Side-chain swaps in an antibody Fv directed at a FeoC-like regulator

The target was the FeoC-like transcriptional regulator from Cohaesibacter: MILSDVNRYLRERGRANTSDIATHFGVAPEAVEGMLQMLEARGRVRALPAETSPCGSSCCNCSISKCSSQMWETMQRH

The starting Fv, numbered sequentially along each chain, was: VH: QVQLQQSGPELVKPGASVKISCKASGYNIIDNALSWVKQRPGEGPEWIGRIVPDEDETSSTGKFKDKATLTADKSSNTAYIHLSSLTSEDSAVYFCARQITAYSADYWGQGTTLTVSS VL: DIQMTQSPASLSASVGEAVTITCRLSENVDYMLAWYQQKQGKSPQLLVYRASKLFEGVPSRFSGSGSGTQFSLKINSLQPEDFGTYYCQHHYNEPVTFGGGTKLEIK

Backbone model:
């Protein structure tokens, strides 16, 4: 997995969270997070606001990873 | 050490054009997006736009769409802003700034003073 | 466009005091807010980004907080070199906007 693979993944999907990308490439989330920050600095991706949990503030019936996962969006879709 | 060295001050007449340079050292310009910011005396900064040198991709605020053209020369590690059809409203200090996030900047050039005077 | 309102517009304080500057936004930017210091005749210098992340080399007396639409910059134990103008700037989307500034004068 290299930086261009992560960029291509996001360009193809538009949006993805860190955990989904990590699962797709079979790597630790920390490695993906570092690559996303590099892509962000390059102007390729941006972080999106956290979405409100479907369970409201308690998150009682949701995956913890989904409630706290950082969502990312490509800035170079086409 | 990261540095952005801008070209010197410009005094020009209305209707002219000017090209301001921003030479990067201590990093390769393809590794970061670069923003341009305008600041008139006594006012806060105003974002003009950004360039992604690796993809030669630009975006700008609609106000500057027909005023400013952003380019980069990867071989000289230098970014440029070209300002056209100058009026007194364009008199300001212009900064280049290296992005660390999508739109925030960690290192700034020293600024280039543009004076448009009849 | 995201409207950004800084308060106060100006502030006088003594060396050793603590001050707080606020920034309110018309839209939710989550954590995507930066603070800059600008001394007269100089370029802006990054202090904080992502609301609370202190940029390297910035003294620990500076701290940022907040999320969503309301953010603060606190300076503990003011030093003579802290006078100048402070700007907030969202780094969420285009068009990028800055606050109107807070001029900090040391008594």
């Amino acid at each position: 997995m290299i930086l261009s693979d992560v960029n291509r993944y996001l360009r193809e999907r538009g949006r993805a969270n860190t955990s989904d990308i990590a699962t797709h490439f079979g790597v630790a989330p920390e490695a993906v997070e570092g690559m996303l920050q590099m892509l962000e600095a390059r102007g390729r991706v941006r972080a999106l606001p956290a979405e409100t949990s479907p369970c409201g503030s308690s998150c009682c019936n949701c995956s913890i990873s989904k409630c706290s996962s950082q969502m990312w969006e490509t800035m170079q879709r086409h | 050490q990261v540095q952005l060295q801008q070209s010197g001050p410009e005094l020009v007449k209305p209707g002219a054009s000017v090209k301001i340079s921003c030479k990067a050292s201590g990093y390769n310009i393809i590794d970061n997006a670069l923003s341009w910011v305008k600041q008139r005396p006594g006012e806060g900064p105003e974002w003009i736009g950004r360039i992604v040198p690796d993809e030669d991709e630009t975006s700008s605020t609609g106000k500057f769409k027909d005023k400013a053209t952003l380019t980069a020369d990867k071989s000289s590690n230098t970014a440029y802003i070209h300002l056209s059809s100058l009026t007194s409203e364009d008199s300001a200090v212009y900064f280049c700034a290296r992005q660390i996030t999508a739109y925030s900047a960690d290192y700034w050039g020293q600024g280039t003073t543009l004076t448009v005077s009849s | 466009d995201i409207q950004m309102t800084q308060s106060p517009a100006s502030l006088s304080a003594s060396v050793g005091e603590a001050v707080t500057i606020t920034c309110r936004l018309s839209e939710n930017v989550d954590y995507m807010l930066a603070w800059y210091q600008q001394k007269q005749g100089k370029s802006p210098q990054l202090l904080v980004y992502r609301a609370s992340k202190l940029f390297e080399g910035v003294p620990s007396r500076f701290s940022g907080s907040g999320s969503g639409t309301q953010f603060s910059l606190k300076i503990n134990s003011l030093q003579p070199e802290d006078f100048g103008t402070y700007y907030c700037q969202h780094h969420y989307n285009e068009p990028v906007t800055f606050g109107g500034g807070t001029k900090l004068e040391i008594k």

All structures and binding outcomes were computed, and none was tested by experiment.

The first design carried heavy-chain I100S, replacing a CDR-H3 isoleucine that only grazed target A41. Once I100S was introduced, the Fv became a much weaker binder in the prediction. It could no longer be placed reliably on the target. So light a contact did not explain the loss, but the isoleucine may have supported the loop's shape. The starting sequence remained the working design.

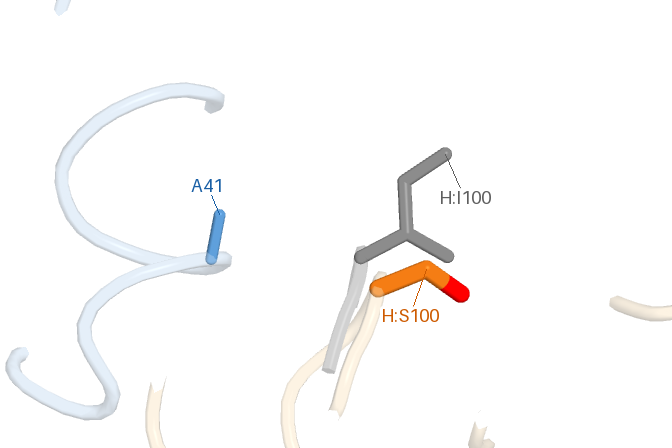
Heavy-chain I100S near target A41, with the old side chain in gray, the new one in orange and target residues in blue. Only one of the repeated predictions is pictured each time, with dashes for its possible hydrogen bonds; the text counts only contacts that most of the models share.

Light-chain N93T changed a CDR-L3 asparagine that brushed target R46. Swapped into the working design, it boosted predicted binding. T93 formed a hydrogen bond to R46, and light-chain R50 gained packing against target Q37. The short, branched threonine probably held its polar group in a better position than asparagine had. This became the working design.

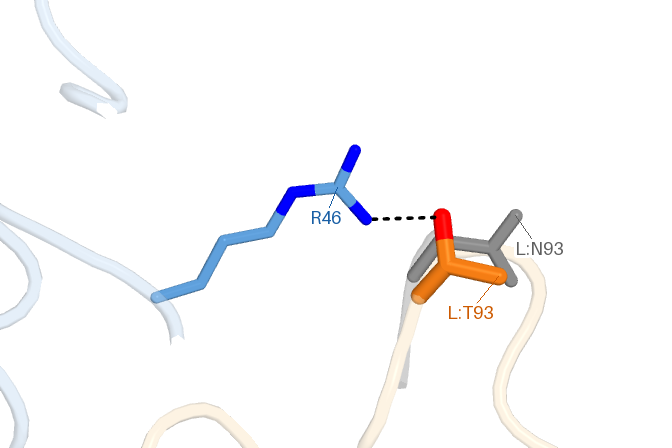
Light-chain N93T beside target R46.

In CDR-L1, light-chain V29S replaced a valine in marginal contact with target P49. Predicted binding with V29S worsened. The serine made no lasting contact with the target. A small polar side chain was presumably a poorer neighbor for the proline ring, or a poorer support for its own loop. V29 was retained.

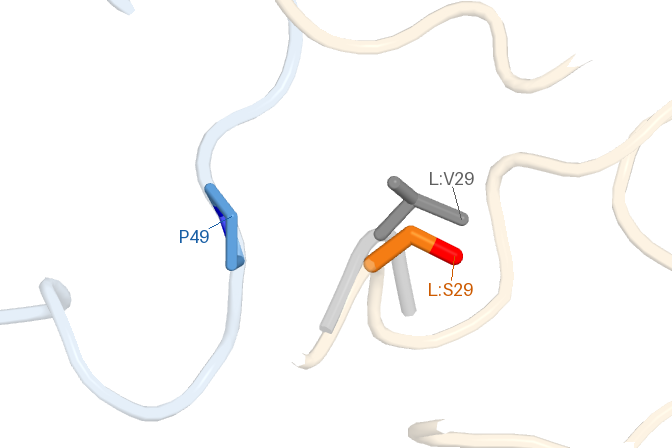
Light-chain V29S near target P49.

Light-chain Y92M altered a CDR-L3 tyrosine that lay against target L48 and P49 and hydrogen-bonded to target R46 through its backbone. The net result of Y92M was poorer predicted binding. Methionine kept the backbone bond and the P49 contact but lost L48, suggesting that a broad ring covered this nonpolar patch better than a narrow, flexible chain. The swap was dropped.

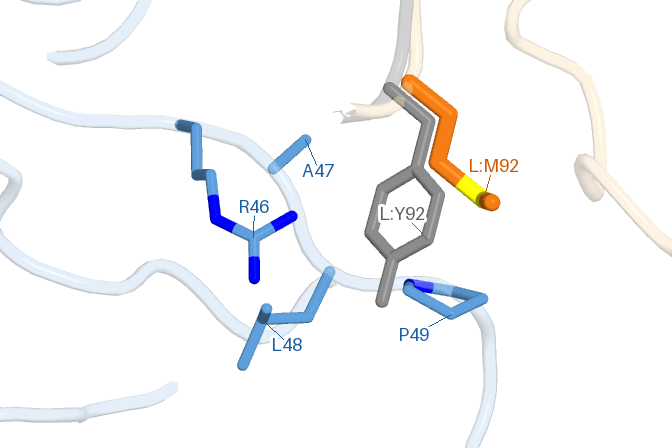
Light-chain Y92M with target R46, A47, L48 and P49.

The next design, light-chain M32E, changed a CDR-L1 methionine resting on target A47, L48 and P49. With M32E in place, the Fv became a far weaker binder in the model. The packing disappeared, and the glutamate sat close to the like-charged target E40. Heavy-chain A102 also lost its backbone hydrogen bond to E40, and light-chain R50 its contact with target Q37. Charge repulsion and lost hydrophobic contact together probably disturbed the wider interface, and M32 stayed.

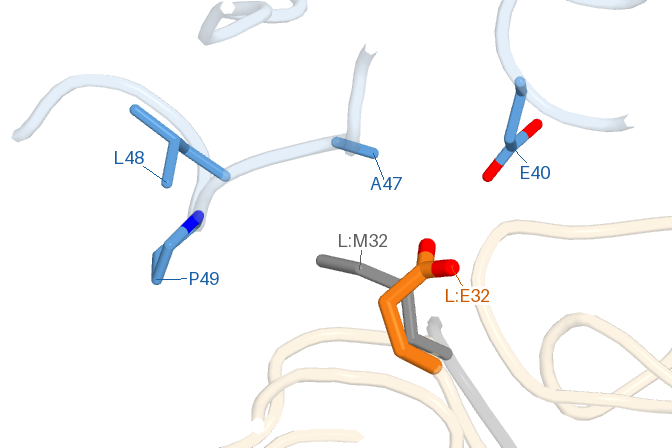
Light-chain M32E with target E40, A47, L48 and P49.

Heavy-chain Y103T replaced the CDR-H3 tyrosine that packed against target M75. Made in the working design, this swap severely impaired predicted binding. No dependable bound arrangement emerged. Aromatic rings pair well with methionine side chains, and threonine was probably too short to fill the same space. The tyrosine was kept.

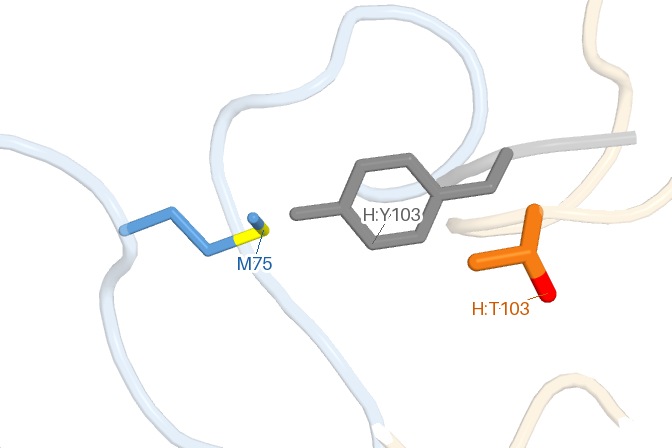
Heavy-chain Y103T beside target M75.

Light-chain T93Y exchanged the threonine that now hydrogen-bonded to target R46. Modelled binding with T93Y worsened sharply. The tyrosine only skimmed R46, while light-chain M32 lost target L48 and P49, and light-chain R50 lost target Q37. Although both residues carry a hydroxyl, tyrosine holds it much farther out, and its bulk may have shifted the light chain. Threonine remained the best of the residues tried here.

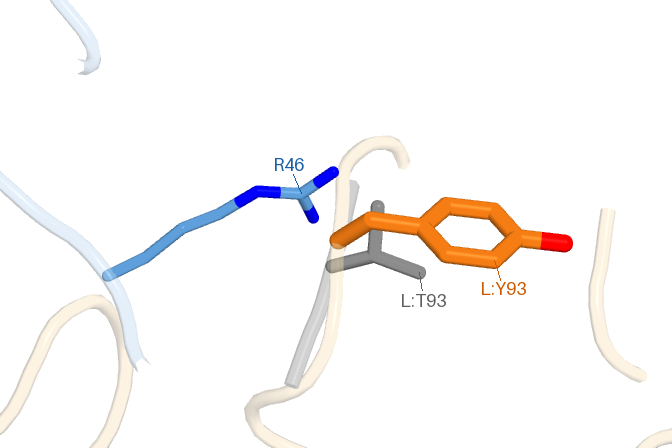
Light-chain T93Y beside target R46.

Heavy-chain A102P changed the CDR-H3 alanine whose backbone hydrogen-bonded to target E40. The upshot of A102P was much poorer predicted binding. The model found no convincing pose. Proline lacks an amide hydrogen to donate and restricts the backbone, so it may have been unable to reproduce the close fit of alanine. It was not adopted.

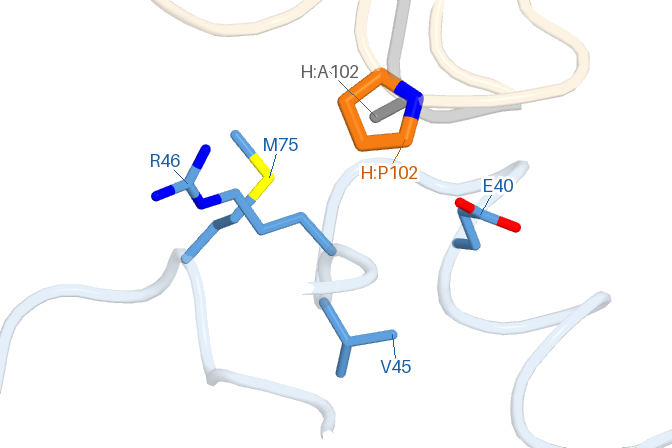
Heavy-chain A102P with target E40, V45, R46 and M75.

Heavy-chain A102D placed aspartate at the same position, where alanine made the backbone bond to target E40. Once it was introduced, the Fv was predicted to be a far weaker binder. Its placement on the target was again uncertain. A carboxylate so near E40 would probably be repelled, and the failure of proline as well suggested a site with little tolerance for anything but alanine, which was retained.

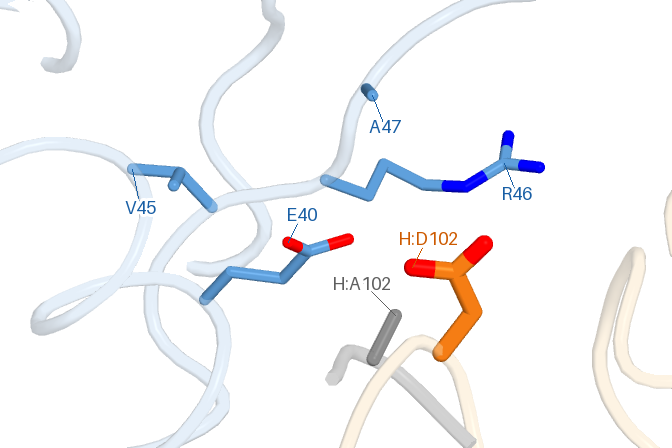
Heavy-chain A102D with target E40, V45, R46 and A47.

The following design combined heavy-chain I30T/E55D. I30 in CDR-H1 had lightly touched target R42, while E55 in CDR-H2 had both packed against target R44 and formed a salt bridge with it. Swapped into the working design, the pair boosted predicted binding. T30 made a backbone hydrogen bond to R42, and D55 kept the salt bridge without the packing. The new bond, or a shorter and less mobile acid, could have helped, but neither swap was tested alone. Both joined light-chain N93T in the working design.

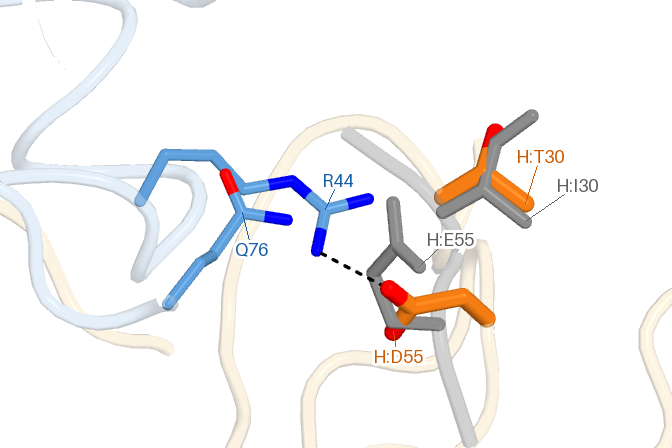
Heavy-chain I30T/E55D, with target R44 and Q76.

Heavy-chain T101S/A105M changed two CDR-H3 residues: T101 grazed target E40 and A41, and A105 had no persistent target contact. Predicted binding with the pair worsened greatly. The complex could not be modelled with confidence. Either a lost methyl group or added bulk might have reshaped the loop, and this design alone could not separate them. Neither was kept.

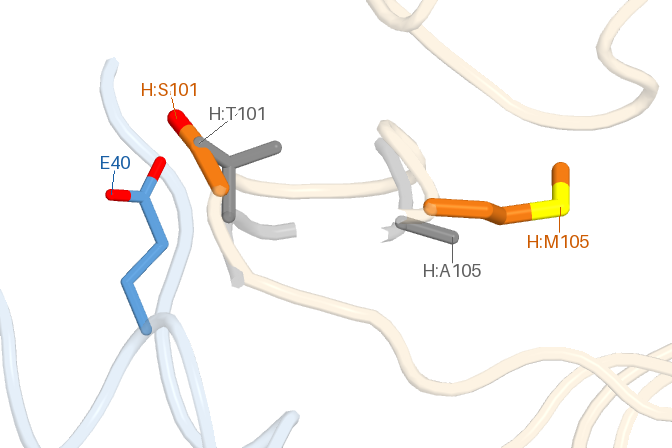
Heavy-chain T101S/A105M near target E40.

Heavy-chain T101S/A102R altered the same threonine, at the edge of target E40 and A41, along with the alanine that bonded to E40 and lay against target R46. The result was far poorer predicted binding. No trustworthy pose was obtained. Arginine could have crowded R46, but the accompanying serine left the cause ambiguous, and the working design was unchanged.

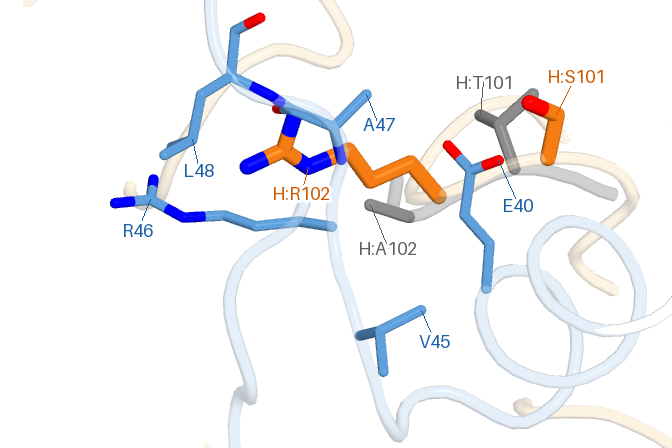
Heavy-chain T101S/A102R laid onto the earlier design's pose, with target E40, V45, R46, A47 and L48.

Heavy-chain T101S was then made alone, trimming the residue that brushed target E40 and A41. With only this swap, the Fv became a much weaker binder in the prediction. It again lacked a reliable pose, so T101S was sufficient for a loss like those of both paired designs. The slight contacts offered little explanation, though threonine's branching may have steadied CDR-H3. T101 stayed, and the effect of A105M remained unknown.

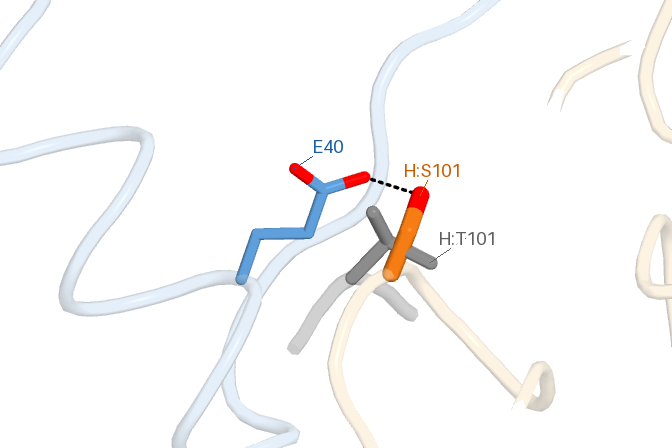
Heavy-chain T101S near target E40.

Heavy-chain A102R was likewise made alone, replacing the alanine in contact with target E40 and R46. In the working design, it drastically impaired predicted binding. The model did not settle on a bound geometry. Arginine might have paired with E40, but it also brought bulk and positive charge toward R46. Since proline, aspartate and arginine all failed, limited space was a likelier common cause than charge. The swap was rejected.

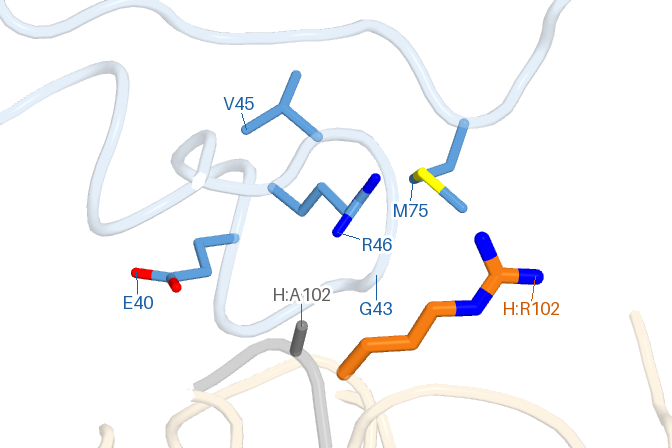
Heavy-chain A102R with target E40, G43, V45, R46 and M75.

Heavy-chain Q99F replaced a glutamine at the start of CDR-H3 that made glancing contact with target A41. Computed binding with Q99F worsened markedly. No well-defined complex remained to inspect. A rigid ring may have crowded the base of the loop or removed polar interactions that supported it. Q99 was retained.

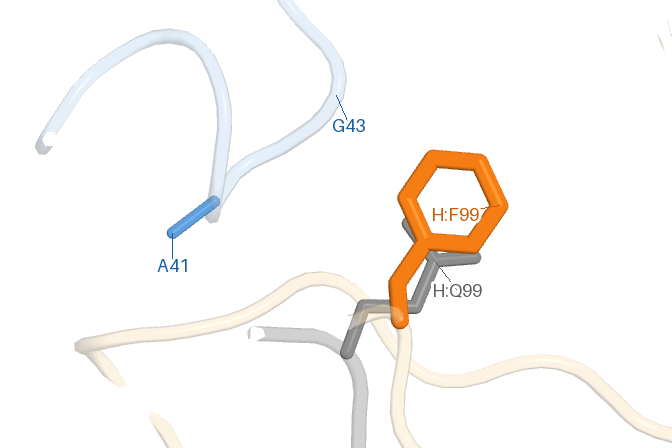
Heavy-chain Q99F with target A41 and G43.

Heavy-chain V52I/A102R changed the CDR-H2 valine resting on target G43 together with the alanine that met target E40 and R46. The combination gave much poorer predicted binding. The pose was once more unresolved. Because A102R had done this alone, the design showed only that V52I did not rescue it, leaving open whether isoleucine suited G43. Both swaps were discarded.

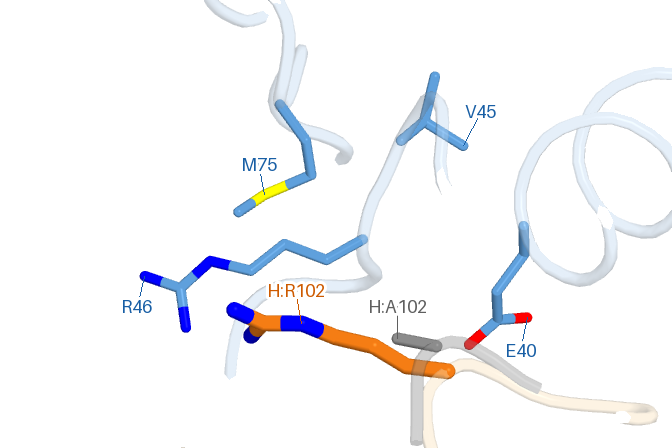
Heavy-chain A102R with target E40, V45, R46 and M75.

Light-chain E94L replaced a CDR-L3 glutamate that had no steady contact with the target. Once E94L was introduced, the Fv was predicted to be a weaker binder. Leucine made no stable contact either, so direct interactions did not explain the result. A longer-range attraction to the target's arginines may have been lost. E94 was kept.

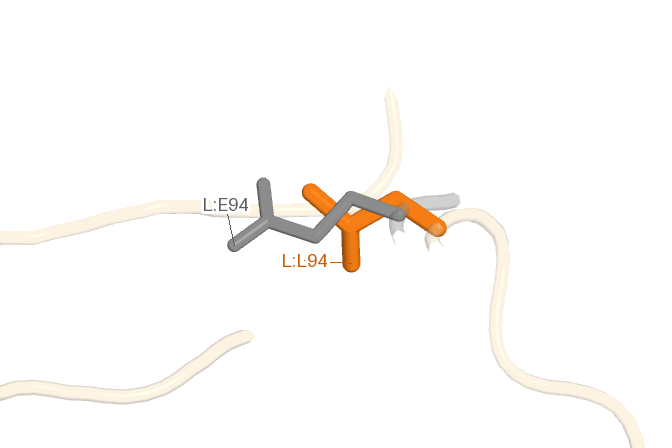
Light-chain E94L, with no target residue close enough to be drawn.

Heavy-chain I100S was revisited in the current working design, where the isoleucine still only grazed target A41. Swapped into this background, it again severely impaired predicted binding. The pose was undetermined, as before, which was consistent with a structural role for I100 that the adopted swaps could not replace. It was not carried forward.

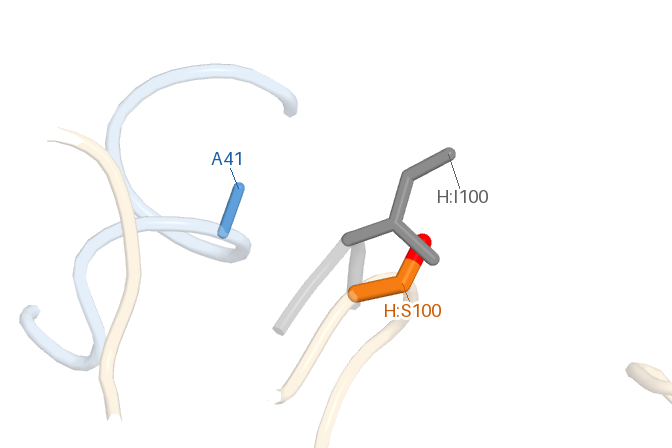
Heavy-chain I100S near target A41.

The best design overall carried heavy-chain I30T/E55D and light-chain N93T. It was predicted to bind far better than the starting Fv, although its modelled interface was only moderately confident.

Its sequence was: VH: QVQLQQSGPELVKPGASVKISCKASGYNITDNALSWVKQRPGEGPEWIGRIVPDDDETSSTGKFKDKATLTADKSSNTAYIHLSSLTSEDSAVYFCARQITAYSADYWGQGTTLTVSS VL: DIQMTQSPASLSASVGEAVTITCRLSENVDYMLAWYQQKQGKSPQLLVYRASKLFEGVPSRFSGSGSGTQFSLKINSLQPEDFGTYYCQHHYTEPVTFGGGTKLEIK

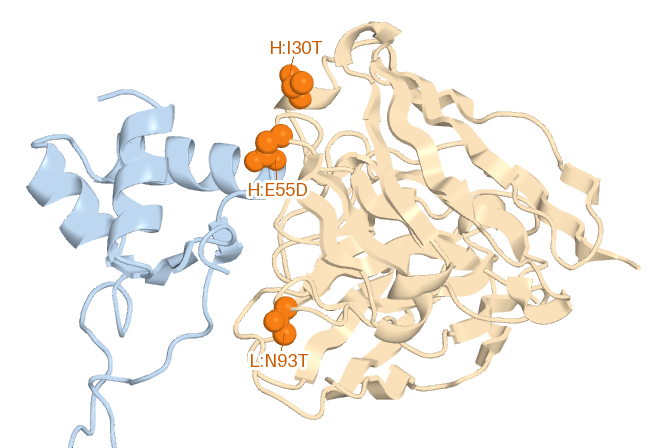
The whole final complex, with the target in pale blue, the binder in pale orange and side chains that differ from the start as orange spheres.

The predictions favored a binder that met the target's charged residues with polar partners. Heavy-chain D31 paired with target R42, which also took a hydrogen bond from the backbone of heavy-chain T30, and heavy-chain D54, D55 and E57 paired with target R44. Light-chain R50 formed a salt bridge with target E40 and lay against Q37. At target R46, a short hydrogen-bonding side chain, light-chain T93, was preferred to asparagine or tyrosine. The backbones of heavy-chain A33, heavy-chain A102 and light-chain Y92 bonded to target A41, E40 and R46, respectively.

Over the nonpolar surface, the predictions favored substantial hydrophobic side chains: light-chain M32 on target A47 to P49, the ring of light-chain Y92 on L48 and P49, and the ring of heavy-chain Y103 on M75. Heavy-chain V52 on target G43, light-chain D30 at P49 and A50, and light-chain Y31 at Q70 added contacts whose individual worth was not tested.

The changes to avoid were acids near target E40, larger residues at heavy-chain 102 or light-chain 93, and swaps that gave up nonpolar packing. Sparse contact did not make a position free to change, as light-chain V29 and E94 showed. Above all, the predictions favored leaving heavy-chain Q99 to Y103 intact, since every swap tried in that stretch of CDR-H3 cost the Fv its well-defined pose.